Q: What surface of the target does the binder cover? The target is a YbaB/EbfC family nucleoid-associated protein from Actinomadura, and the binder is a nanobody.

Target: MLETERAVTDYVNQLSNLGNEQRLIRITQKIRPGLGTIEVDGDGRLLHVSLDRDALMTSDRKALGRRILEALAAARTEASAHYKQEAARITRRNRV

Starting nanobody: QVQLQESGGGLVQAGGSLRLSCAASEHTDDIKTSGWFRQAPGKEREFVAAINSSSDITYYADSVKGRFTISRDNAKRTQYLQMSSLKPEDTAVYYCAASRRSFISLSSSGYDYWGQGTQVTVSS

The two are predicted to dock like this:
Amino acid sequence: MLETERAVTDYVNQLSNLGNEQRLIRITQKIRPGLGTIEVDGDGRLLHVSLDRDALMTSDRKALGRRILEALAAARTEASAHYKQEAARITRRNRV
Amino acid sequence: QVQLQESGGGLVQAGGSLRLSCAASEHTDDIKTSGWFRQAPGKEREFVAAINSSSDITYYADSVKGRFTISRDNAKRTQYLQMSSLKPEDTAVYYCAASRRSFISLSSSGYDYWGQGTQVTVSS
Repeated sequence: MLETERAVTDYVNQLSNLGNEQRLIRITQKIRPGLGTIEVDGDGRLLHVSLDRDALMTSDRKALGRRILEALAAARTEASAHYKQEAARITRRNRV
Repeated sequence: QVQLQESGGGLVQAGGSLRLSCAASEHTDDIKTSGWFRQAPGKEREFVAAINSSSDITYYADSVKGRFTISRDNAKRTQYLQMSSLKPEDTAVYYCAASRRSFISLSSSGYDYWGQGTQVTVSS
């Protein structure tokens, strides 16, 4: 294997490994105000929603869907930011 | 420099309980996530539990859910793993871990600081 071909293969493997590691990240965001939590992985996949029954009984339920979507968007933004940061780090390491 | 030290390991009969402690050598606001991994002989190190230091949100491996509880005492710079209903399969060296990132990771590569490990042996 030529040196240049090995360097490209190593870079691609680092990015592939980053993708695998990203799926093992768990991000939890609170559903405001104190209504529960949502959990996503590093790819932004929704894994779990936990709702506080007592809090729901005393809240404006018409806003619940919007609050959940806000928490999900925040979690997905956090996941994307982490991926971008690590990918940029890998790219910098592989520039000569 | 942060160093982590585990304690509380030992020999216990199946069905028993142990409480592991992990003390940090110095307090630092940089630590955002704390957790535990374990490694049985001949196996890879595996995720057990983690806690986010600011939200107190916890995450557990499926194999320990309902039996183990992770907690923190920020004033003492210590985290704890309360283990109950222990099984022979829980026998391993338990490692304390901590991360500067706010994300819980199921991978050991997501953690910046590690303890030296404490042995837990569960006899049948």

A: It covers strand residues I25 to T28 and E39, plus helix residues E21, L24, E78, H82 and E86, using its CDR2 and CDR3 loops. Numbering is sequential along each chain, not an antibody scheme. Every structure and binding outcome here is computed, not measured.

Q: Does L106I with S109Y strengthen or weaken the complex?

A: It is predicted to weaken it, so the starting design remains the running best. In CDR3, I106 keeps leucine's backbone hydrogen bond to target L24 and its contacts with L24 and R26. Y109 loses serine's hydrogen bond to target E21, though either mutation could be responsible.

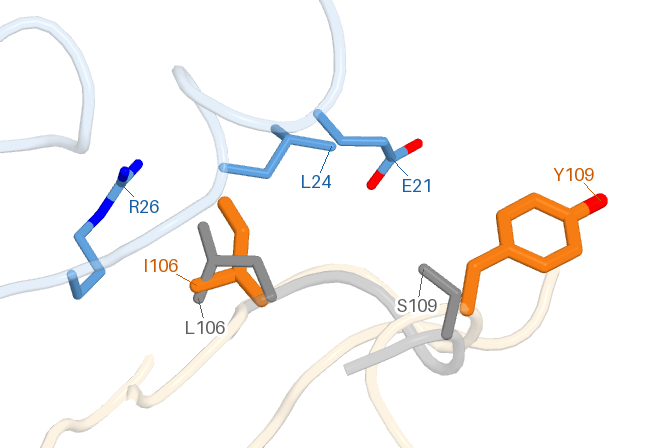
L106I and S109Y near target E21, L24 and R26, with old side chains gray, new ones orange and target residues blue. Throughout, dashed lines are the polar contacts of just the one model drawn; the text follows the consensus of the predictions, so the two can differ.

Q: I only have budget for mutants that improve binding. Does Y59R with L106I qualify?

A: It doesn't; predicted binding drops sharply. I106 again keeps its contacts. In CDR2, Y59 lies against target R26 and E39, hydrogen-bonding to R26. Arginine gains a salt bridge to E39 but puts positive charge beside R26, a likely cost.

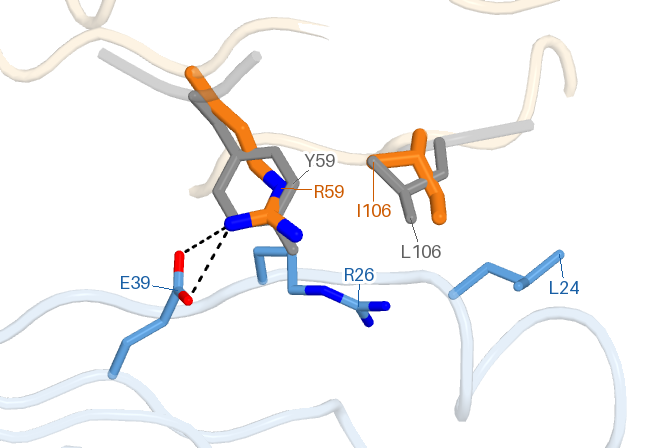
L106I and Y59R with target L24, R26 and E39.

Q: Is complex formation favoured or disfavoured by I57T with S102D?

A: Neither; the prediction hardly moves. In CDR2, threonine touches target T28 as isoleucine does. In CDR3, aspartate replaces a hydrogen bond to target E78 with a like-charge encounter, at no evident net cost.

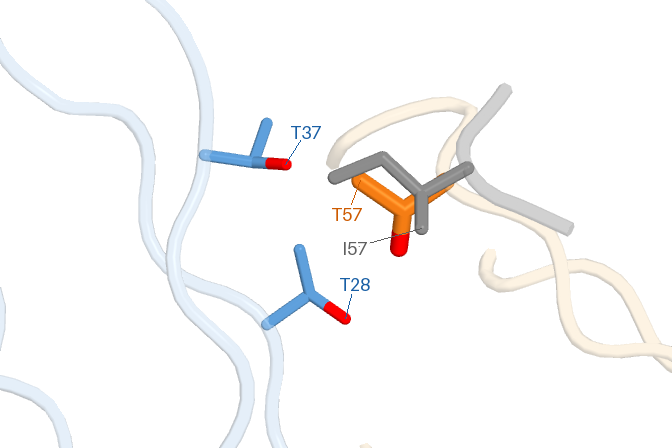
I57T with target T28 and T37.

Q: Does F103S with L106P strengthen or weaken the complex?

A: It weakens it greatly in the prediction, leaving no reliable placement. Binder F103 normally rests against target I25, I27, E78 and H82. Serine removes that ring, while proline removes the backbone NH at 106, where the binder pairs with target L24. Either could be damaging.

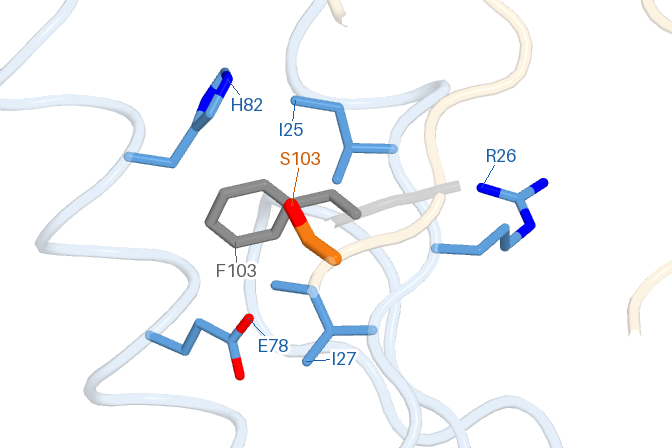
F103S with target I25, R26, I27, E78 and H82.

Q: Does K32R with S53W earn a place in my budget?

A: No; predicted binding is flat. These positions, in CDR1 and CDR2, make no lasting target contact before or after. Binder Y59 loses its hydrogen bond to target R26, with little apparent effect.

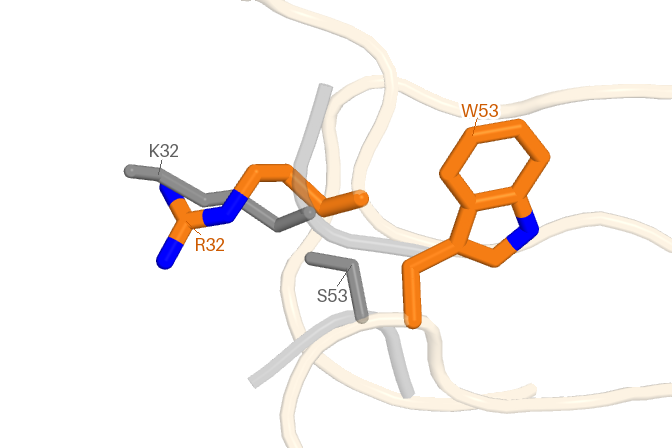
K32R and S53W, with no target residue close enough to draw.

Q: Is complex formation favoured by Y59A with S107N?

A: It is strongly disfavoured, and the modelled arrangement becomes uncertain. Alanine removes the ring covering target R26 and E39. Asparagine replaces a CDR3 serine that hydrogen-bonds to target E21 and touches L24. Their effects can't be separated.

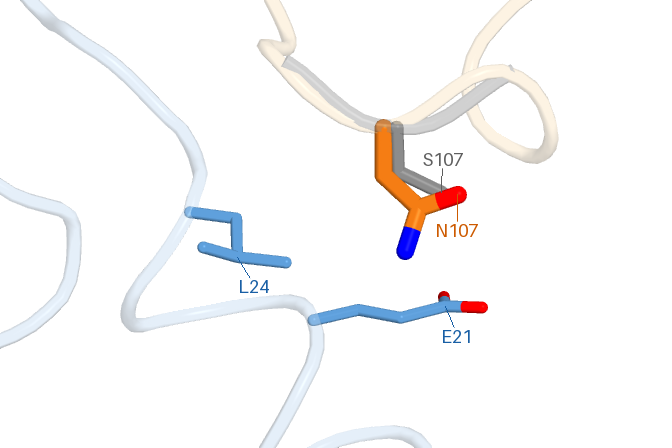
S107N with target E21 and L24.

Q: Does S55T with I104V strengthen or weaken the complex?

A: It strengthens the predicted complex and becomes the running best. In CDR2, T55 reaches target K30, where serine has no steady partner. In CDR3, V104 keeps the backbone hydrogen bond to target R26. The added contact may help, while Y59's hydrogen bond to R26, lost here too, looks dispensable.

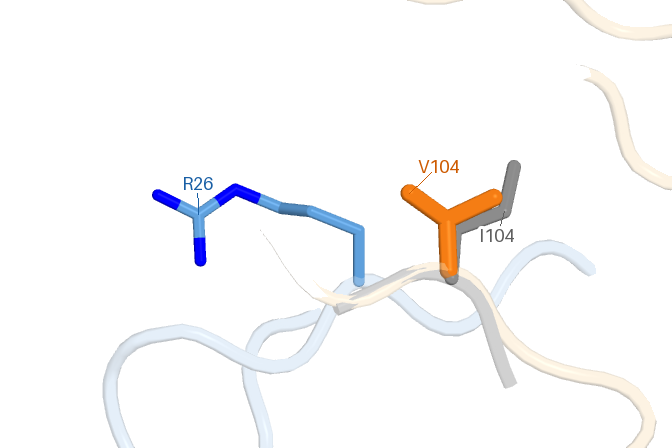
I104V with target R26.

Q: On that background, does S102W with F103L qualify?

A: It doesn't; expected binding falls steeply. W102 gives up the hydrogen bond to target E78 and finds no stable replacement. L103 still touches target I25, I27 and H82, plus E78, but may fill the site less well than a ring. Binder R101 also stops resting against H82.

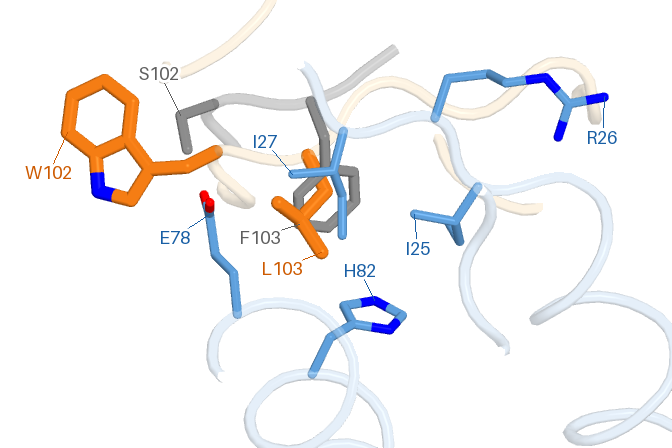
F103L and S102W with target I25, R26, I27, E78 and H82.

Q: Is complex formation favoured or disfavoured by R101T with V104W?

A: Heavily disfavoured, with no dependable docking predicted. CDR3's R101 hydrogen-bonds to target H82 and forms a salt bridge with E86, which short, neutral threonine cannot reproduce. Tryptophan might also crowd the backbone pairing with target R26.

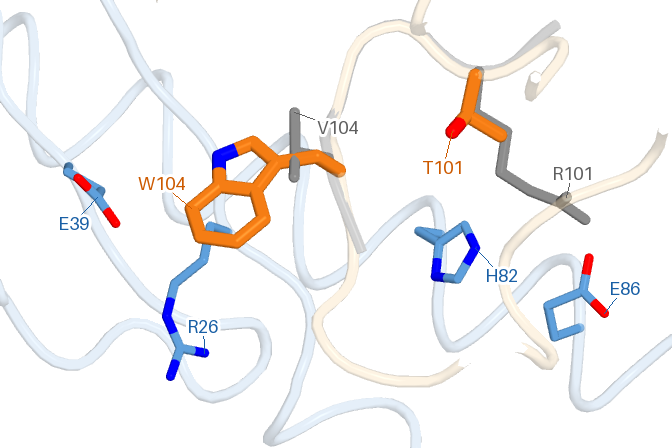
V104W and R101T with target R26, E39, H82 and E86.

Q: Does I57L with S105F strengthen or weaken the complex?

A: The modelled complex is much weaker. L57 retains contact with target T28 and T37. CDR3's S105 only grazes target L24 and I25, whereas phenylalanine presses against I25 and H82. Binder S107 loses contact with L24, so the bulk may displace the loop.

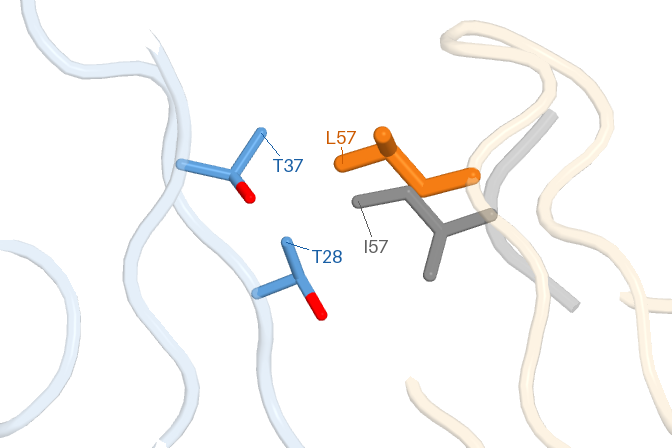
I57L with target T28 and T37.

Q: Is L106R with S107H worth my budget?

A: No; predicted binding falls a long way, and the binder has no clear placement. The original pair holds target L24 through a backbone hydrogen bond and close contact, with S107 also bonding to E21. Larger polar side chains may fit poorly there.

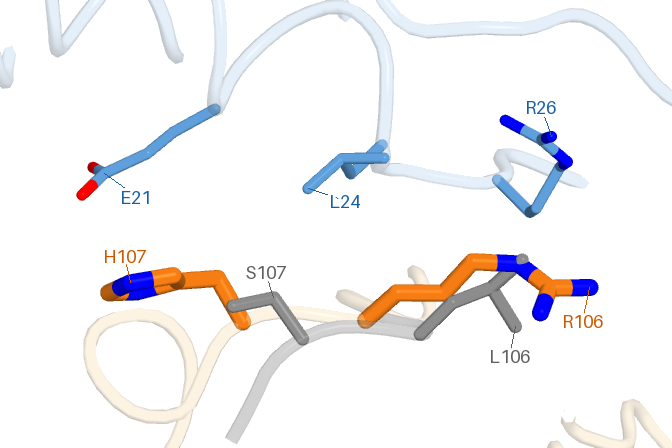
L106R and S107H with target E21, L24 and R26.

Q: Is complex formation favoured by S102N with S105Y?

A: It is strongly disfavoured in the prediction. N102 loses the hydrogen bond to target E78 and only brushes R26, T28 and E78. Y105 meets target I25 and hydrogen-bonds to H82. Both mutants with a ring at 105 fare badly despite added contacts, suggesting limited room, though each carries another mutation.

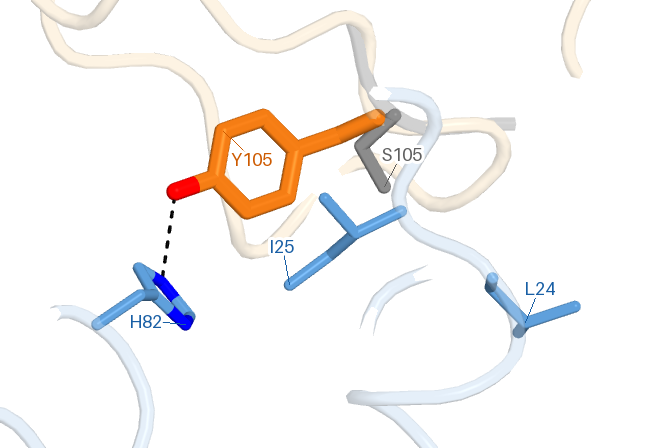
S105Y with target L24, I25 and H82.

Q: Does S107L with S109T strengthen or weaken the complex?

A: It weakens it, by prediction. Both serines' hydrogen bonds to target E21 disappear: L107 lies against E21 and L24, and T109 scarcely reaches E21. Leaving that carboxylate without either partner probably costs something. Binder R101 also loses its close fit against target H82.

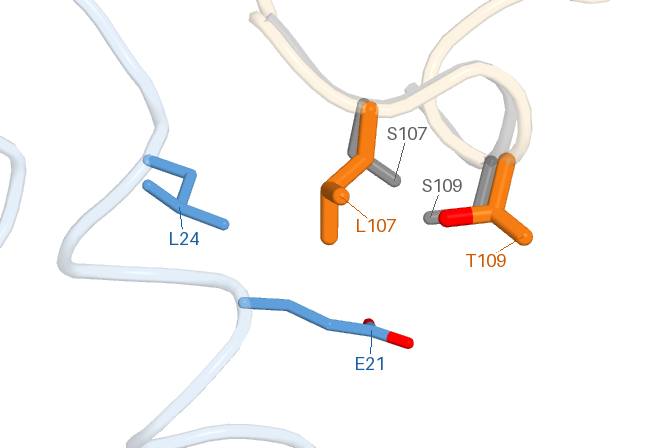
S107L and S109T with target E21 and L24.

Q: Does I57T with S109G qualify?

A: It qualifies; predicted binding goes up, making it the running best. T57 loses target T37 and only skims T28, which binder T55 now contacts. G109 gives up the hydrogen bond to target E21, so that bond is apparently optional. These contacts don't readily explain the gain.

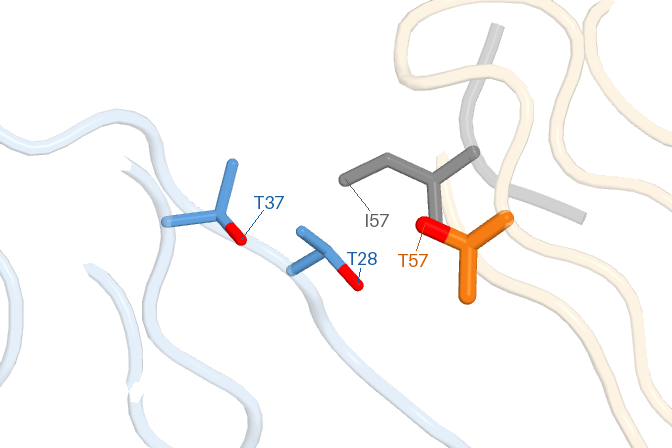
I57T with target T28 and T37.

Q: From there, is complex formation favoured or disfavoured by S54R with G109K?

A: Favoured in the prediction, so both mutations join the running best. CDR2's S54 hardly reaches target K30, but arginine hydrogen-bonds to the T28 backbone and forms a salt bridge with E78, which binder S102 releases. K109 lies against target E21, which glycine only grazes. Binder T55 gains a hydrogen bond to T28, and T57 settles against it. Positive charge plausibly suits both acidic sites.

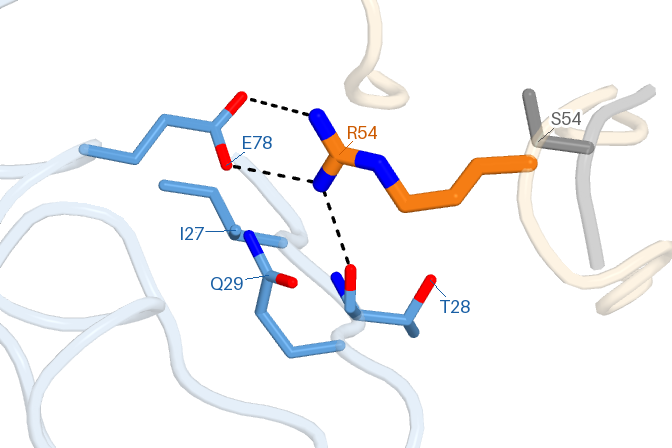
S54R with target I27, T28, Q29 and E78.

Q: Does R101S with S107D strengthen or weaken the complex?

A: It markedly weakens the computed complex. S101 loses arginine's bonds to target H82 and E86. D107 still touches target L24, but trades a hydrogen bond to E21 for likely repulsion. A new salt bridge from binder K109 to E21 doesn't compensate.

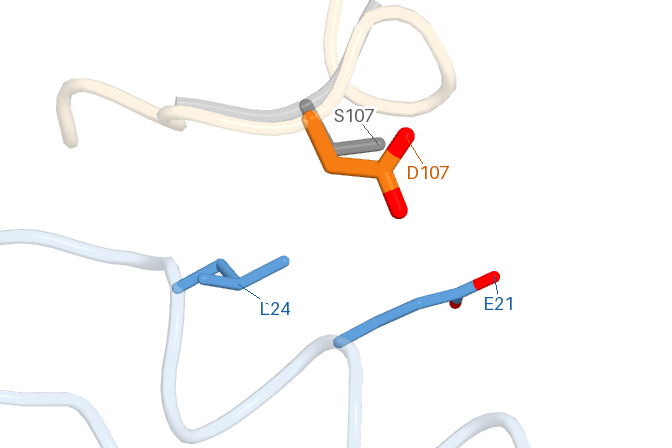
S107D with target E21 and L24.

Q: Does T55G with L106P make my budget?

A: It doesn't; expected binding plunges, and no trustworthy arrangement emerges. Glycine removes threonine's hydrogen bond to target T28 and its contacts with T28 and T37. Proline again probably disrupts backbone pairing with target L24.

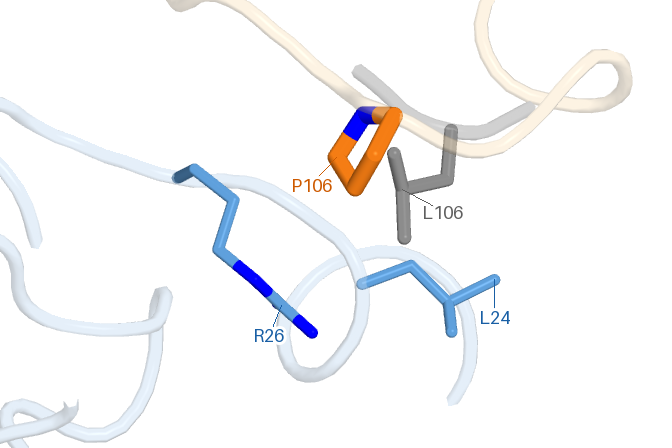
L106P with target L24 and R26.

Q: Which design is best overall?

A: The one carrying S54R, S55T, I57T, I104V and S109K. It is predicted to bind far better than the start, with a confidently modelled interface.

Final nanobody: QVQLQESGGGLVQAGGSLRLSCAASEHTDDIKTSGWFRQAPGKEREFVAAINSRTDTTYYADSVKGRFTISRDNAKRTQYLQMSSLKPEDTAVYYCAASRRSFVSLSSKGYDYWGQGTQVTVSS

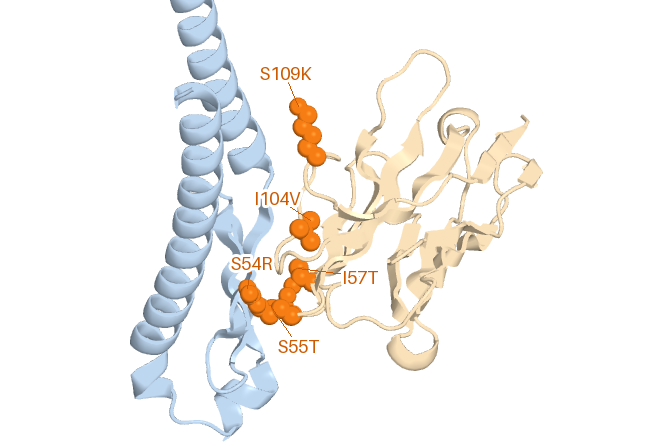
The final complex, with the target pale blue, the binder pale orange and side chains that differ from the start as orange spheres.

Q: What does this target want from a binder?

A: Mutations come in pairs, so individual preferences are inferences. The predictions favor CDR3 backbone pairing from V104 and L106 to target R26 and L24, with aromatic F103 against I25, I27 and H82, and Y59 over R26 and E39. They favor binder arginines at 54 and 101 facing target E78 and E86, and threonines at 55 and 57 beside T28. Near target E21, they favor a small hydroxyl at 107 and accommodate lysine at 109.

They disfavor proline at 106, rings at 105, replacing Y59, R101 or F103, and bulk or negative charge at 107.